The target was a bacterial thioredoxin domain-containing protein.

Target sequence: MLIQKNLKCLFILLGLLLTAGCAKKAPLAPGDLAPDFRLNTIDNKRFYLNEHAGKVVMLNFWAPWCSVCKTEMVHLEKIYTKYKNNGFVLAGINTEEQDVDGAKVIAQEYRLTYPVLTDSKTRTVKLYGVEVLPHTVLIDRKQKVRFIHSGFKESDIRIITEEIELLLKEEK

Starting nanobody: QVQLVESGGGLVQAEGSLRLSCLVSGDINSGFIMGWYRQAPGKQREFVARINFYGSTTYADSVRGRFTISKDNSKKTLYLQMGSLQPEDTAVYYCRLKGSDTYWGQGTQVTVSS

Nothing was tested in the laboratory, so all structures and effects on binding are a model's predictions.

## Trial 1: All three loops

N29L, G31M, F53Y and D101M together scored far below the starting design. Originally, the backbones of binder Asn29 and Gly31 hydrogen-bonded to the target, the former at Ser67 and Val68, the latter at Leu133. Binder Phe53 lay against target Trp65, Thr95 and Val130 through Leu133, while binder Asp101 formed a salt bridge with target Lys153. The variant could not be placed reliably, so crowding at position 31 and the lost charge were only possible causes.

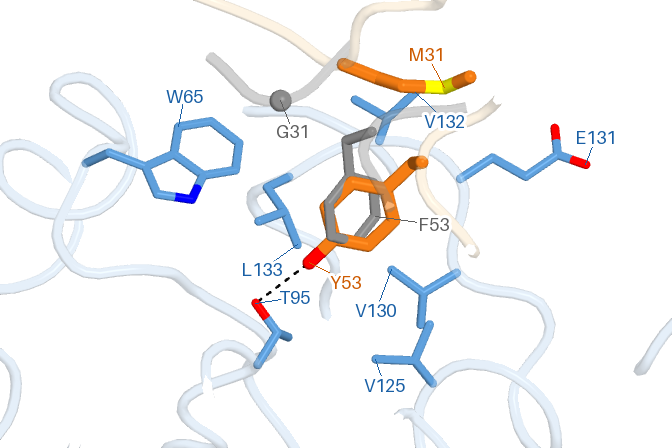
F53Y and G31M near target Trp65, Thr95 and Leu133, with old side chains gray, new ones orange and target residues blue. Dashes in these pictures mark polar contacts in a single prediction; the text follows the consensus of the predictions, so the two can differ.

## Trial 2: Positions 52 and 100

N52D with S100P was predicted to be very harmful. Binder Asn52 had hydrogen-bonded to target Glu131, and binder Ser100 to the backbone of target Phe152. No dependable pose emerged, but aspartate could have repelled the glutamate, and proline offered no hydrogen-bond donor.

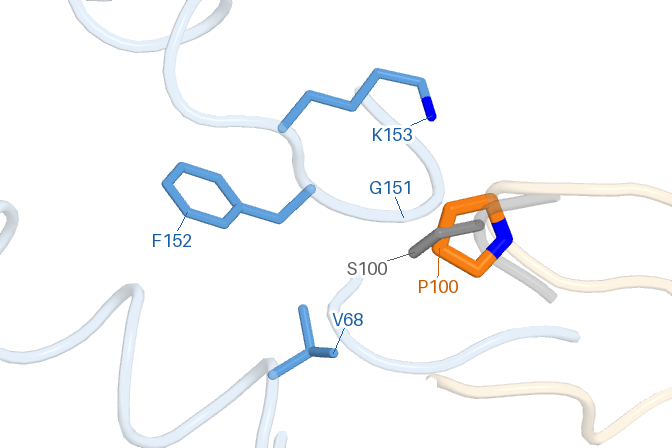
S100P, laid onto the earlier design's pose, near target Gly151, Phe152 and Lys153.

## Trial 3: Positions 30 and 56

With S30Y and S56D, the nanobody was much less likely to bind, by the model. Its Ser30 had rested against target Val68, whereas its Ser56 had no consistent partner. The new arrangement was uncertain. A bulky ring so close to the target seemed the likelier problem, though the added charge could not be excluded.

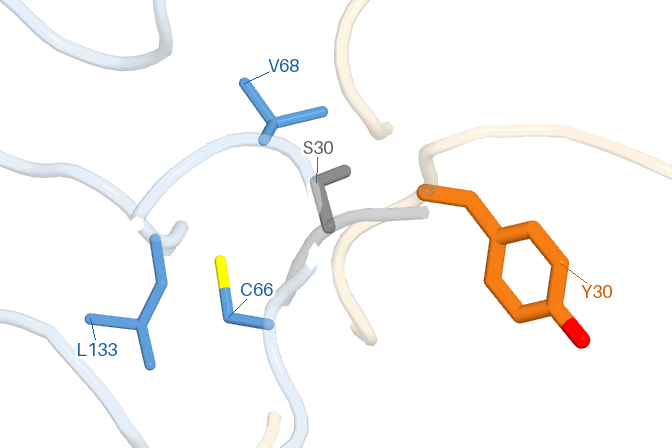
S30Y, overlaid on the earlier pose, beside target Cys66, Val68 and Leu133.

## Trial 4: Neighbors in CDR2

N52R and F53H came out far behind in the prediction. Arginine might have paired with target Glu131, the partner of binder Asn52, but the model found no convincing complex. Its length may have been awkward there, or the more polar histidine may have suited target Trp65 and Leu133 less well than phenylalanine.

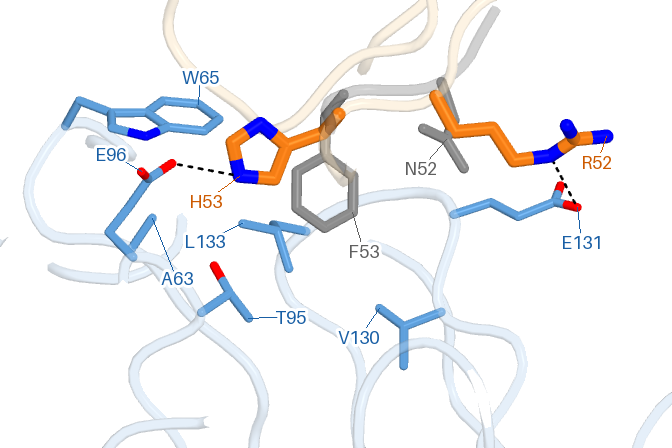
F53H and N52R among target Trp65, Thr95, Glu96 and Glu131.

## Trial 5: Smaller side chains in CDR1

S30G and I33S were predicted to be helpful and were both kept in the working design. Binder Gly30 only grazed target Trp65 through Val68 and Leu133, and binder Ser33 gave up most of isoleucine's packing against target Glu131 and Val132. Nearby, binder Asn29 traded its backbone-to-backbone bonds with target Ser67 and Val68 for a different hydrogen bond to Ser67. These lighter contacts did not explain the gain, although glycine may have let the loop settle with less strain.

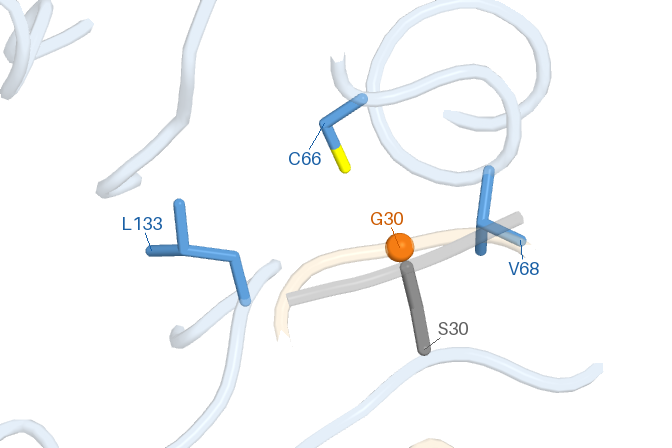
S30G beside target Cys66, Val68 and Leu133.

## Trial 6: Two glycines and CDR2

The combination of G31M, N52H, T58D and G99Y scored far below the working design. Binder Gly31 and Asn52 had bonded to target Leu133 and Glu131, respectively, while binder Thr58 had no lasting contact. Binder Gly99 had skimmed target Val132, Ser150 and Gly151. Large side chains at either glycine could have held the loops off the surface, but there was no trustworthy pose to check.

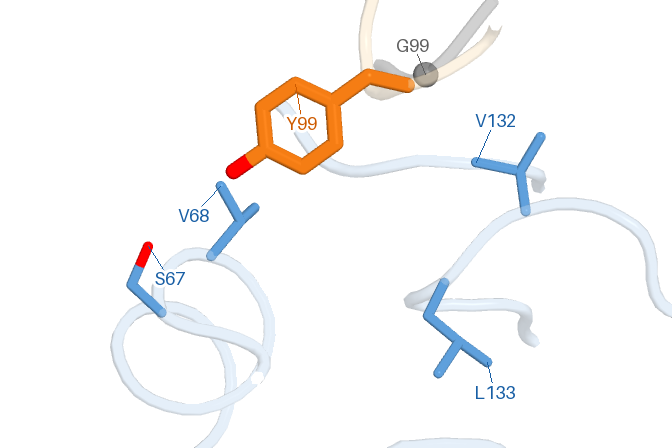
G99Y with target Ser67, Val68, Val132 and Leu133.

## Trial 7: Positions 31 and 53

A variant carrying G31F and F53A was predicted to bind much more weakly. Alanine removed the ring that had covered the target patch around Trp65 and Val132. Meanwhile, phenylalanine added bulk where the binder's backbone had met that of target Leu133. Either could have accounted for the lack of a well-defined complex.

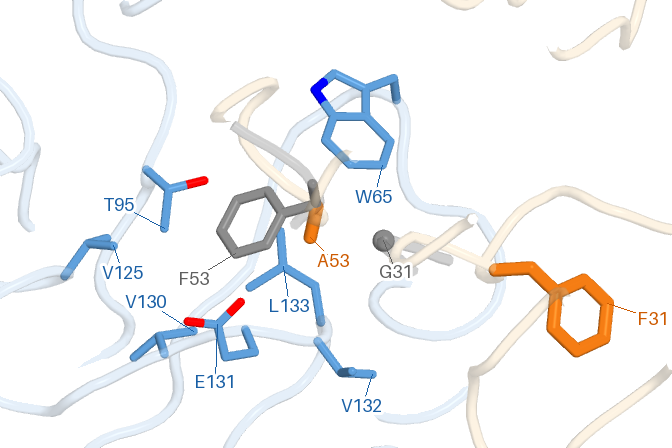
F53A and G31F near target Trp65, Val132 and Leu133.

## Trial 8: Positions 53 and 100

Pairing F53Y with S100P was very harmful in the prediction. Binder Phe53 had occupied the patch by target Trp65, and binder Ser100 had touched target Gly151 while bonding to the backbone of Phe152. The new contacts could not be resolved. Proline's rigidity and missing hydroxyl offered a plausible explanation, leaving the effect of tyrosine itself unknown.

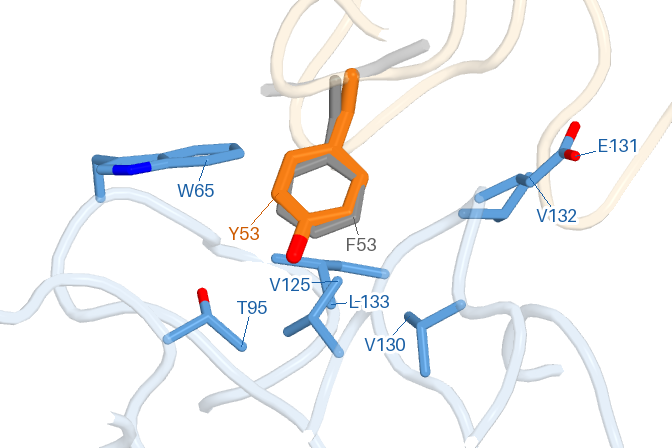
F53Y among target Trp65, Thr95 and Val130 through Leu133.

## Trial 9: Positions 30, 33, 52 and 100

G30Y, S33A, N52P and S100G left the nanobody far less likely to bind, by the model. They removed the side chains that had bonded to target Glu131 and Phe152 and again put a ring near target Val68. Binder Ser33 had little contact to lose. With the variant's placement unsettled, these effects could not be separated.

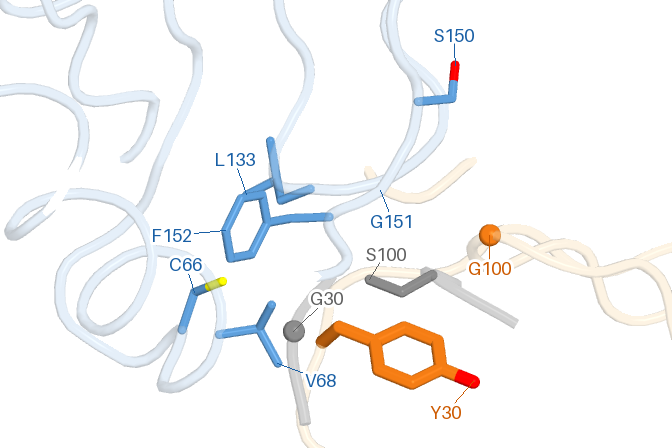
G30Y and S100G with target Cys66, Val68, Gly151 and Phe152.

## Trial 10: Position 30 and CDR2

The prediction put G30Y, N52D, Y54W and T58P far behind the working design. Binder Tyr54 had lain against target Thr122, Val125 and Lys126, and no reliable structure showed whether tryptophan could do so. The tyrosine at binder position 30 and the acid facing target Glu131 were recurring suspects. Proline might also have distorted CDR2 from a position without regular target contact.

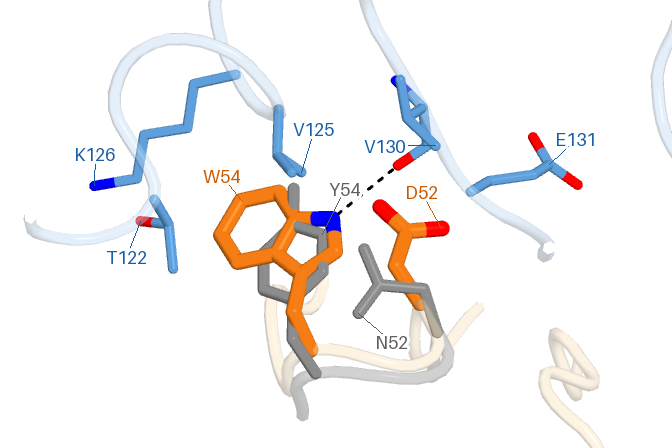
Y54W and N52D near target Thr122, Val125, Lys126 and Glu131.

## Trial 11: Positions 29 and 31

Much weaker binding was predicted for N29Y with G31E. Binder Asn29 had hydrogen-bonded to target Ser67, and binder Gly31 to the backbone of target Leu133. The variant had no clear binding mode, perhaps because the larger residues prevented CDR1 from approaching so closely.

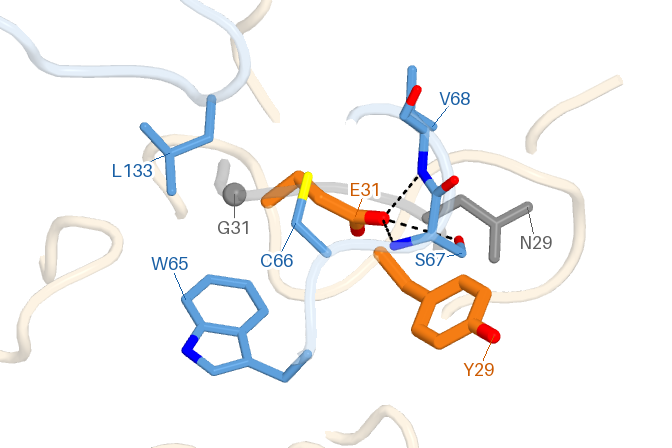
G31E and N29Y beside target Trp65 through Val68 and Leu133.

## Trial 12: Positions 29 and 54

N29D and Y54I came out ahead in the prediction and joined the working design. Where asparagine had bonded to target Ser67, binder Asp29 packed against both Ser67 and Val68 and hydrogen-bonded to their backbone. These target residues lay in a helix, and a carboxylate plausibly suited backbone NH groups exposed at its start.

Binder Ile54 retained tyrosine's contacts with target Thr122, Val125 and Lys126, and binder Phe53 now also reached Val125. Neither mutation was tried alone, so the gain belonged to the pair.

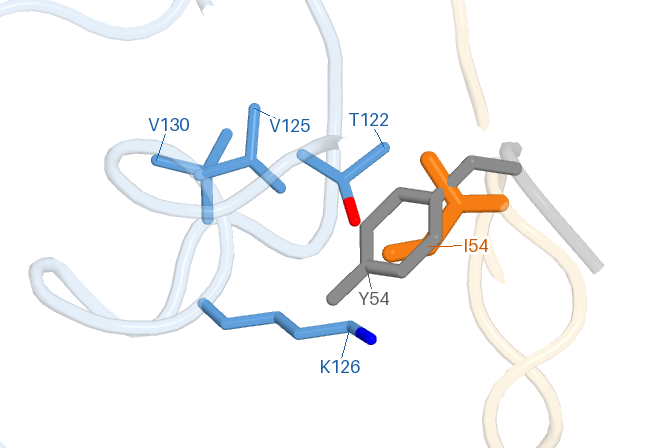
Y54I beside target Thr122, Val125 and Lys126.

## Trial 13: Position 32 and CDR2

F32Y, N52A, F53Y and I54Q scored above the working design, and all were carried forward. Binder Tyr53 kept phenylalanine's packing against target Trp65 and Val130 through Leu133, along with its backbone bond to Glu131. It lost contact with target Val125 but hydrogen-bonded to Thr95, suggesting a polar rim that could accommodate a hydroxyl. The earlier setbacks involving F53Y therefore probably reflected its accompanying mutations or the different background.

Binder Gln54 exchanged isoleucine's packing for a hydrogen bond to the backbone of target Val130. Binder Ala52 still rested against target Glu131, which binder Tyr32 only brushed. Elsewhere, binder Arg50 gained packing against that glutamate, framework Asp61 formed a salt bridge with target Lys24, and binder Lys98 bonded to the backbone of target Ser150. No single mutation could be credited.

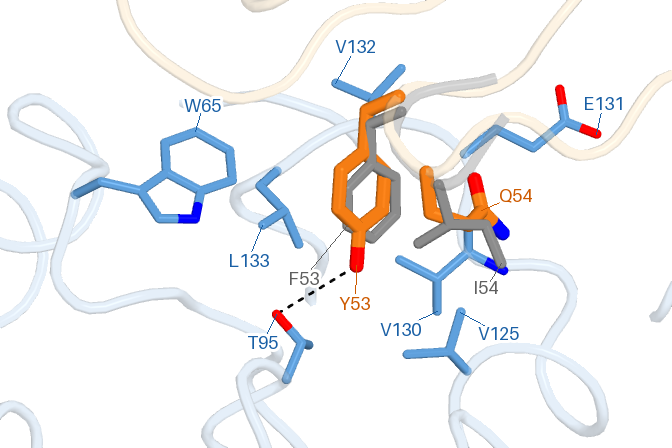
F53Y and I54Q with target Trp65, Thr95, Val130 and Glu131.

## Trial 14: Positions 31, 50, 98 and 100

G31S, R50S, K98R and S100V were predicted to be strongly harmful. Replacing binder Arg50 removed its salt bridge with target Glu131, and valine lacked the hydroxyl that binder Ser100 had offered to target Phe152. Even the modest changes at binder Gly31 and Lys98 could have disturbed their respective bonds to the target backbone at Leu133 and Ser150. The modelled complex was too uncertain to tell which mattered.

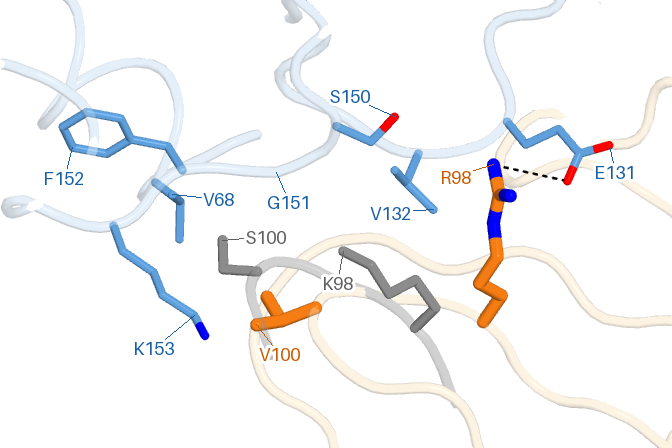
K98R and S100V near target Ser150 through Lys153.

## Trial 15: Positions 29, 31, 52 and 53

By the model, D29T, G31I, A52K and Y53V made binding far less likely. The binder lost the carboxylate facing target Ser67 and Val68 and the ring reaching target Trp65 and Thr95. It also gained bulk beside target Leu133 and Glu131. Any of these could have contributed, and no credible pose distinguished them.

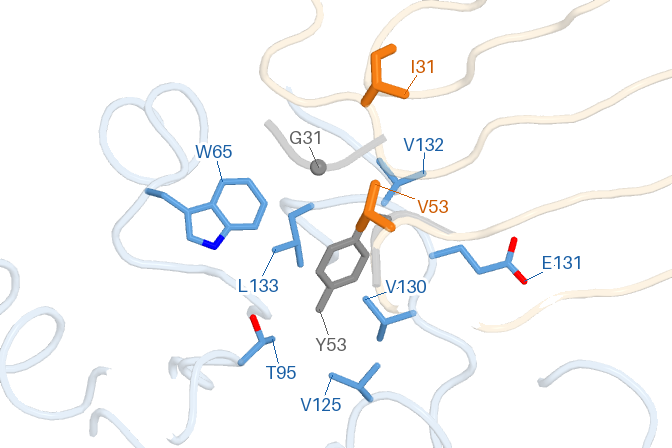
Y53V and G31I, superimposed on the earlier pose, with target Trp65, Thr95 and Leu133.

## The final design and the target's preferences

The best design came from trial 13 and scored far above the start. It differed from the original by N29D, S30G, F32Y, I33S, N52A, F53Y and Y54Q.

Final nanobody: QVQLVESGGGLVQAEGSLRLSCLVSGDIDGGYSMGWYRQAPGKQREFVARIAYQGSTTYADSVRGRFTISKDNSKKTLYLQMGSLQPEDTAVYYCRLKGSDTYWGQGTQVTVSS

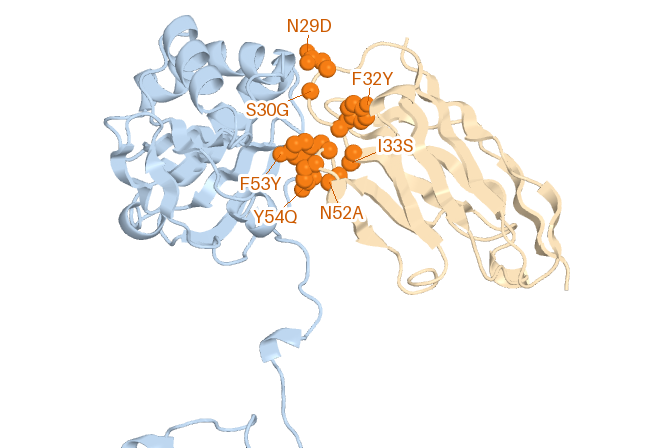
The final complex, with the target pale blue, the binder pale orange and side chains that differ from the start as orange spheres.

The predictions favored a binder lying close along target Val130 through Leu133, with backbone hydrogen bonds from binder positions 31 and 53. Position 53 suited an aromatic ring against target Trp65, with tyrosine also bonding to Thr95. Binder position 54 accepted either nonpolar packing or a glutamine reaching the target backbone.

Around that center, the favored binder residues were polar: Asp29 for the target backbone at Ser67 and Val68, Lys98 for that at Ser150, and Ser100 for that at Phe152. Binder Arg50, Asp61 and Asp101 complemented the charges of target Glu131, Lys24 and Lys153, respectively.

The predictions also favored keeping the binder small at close approaches, with glycine at 30 and 31 and alanine or asparagine at 52. Every variant that replaced Gly31 or Ser100 fell far behind. So did those with tyrosine at 30, a charged residue, histidine or proline at 52, or histidine, alanine or valine at 53. None of these mutations was tried alone, but they are the first to avoid.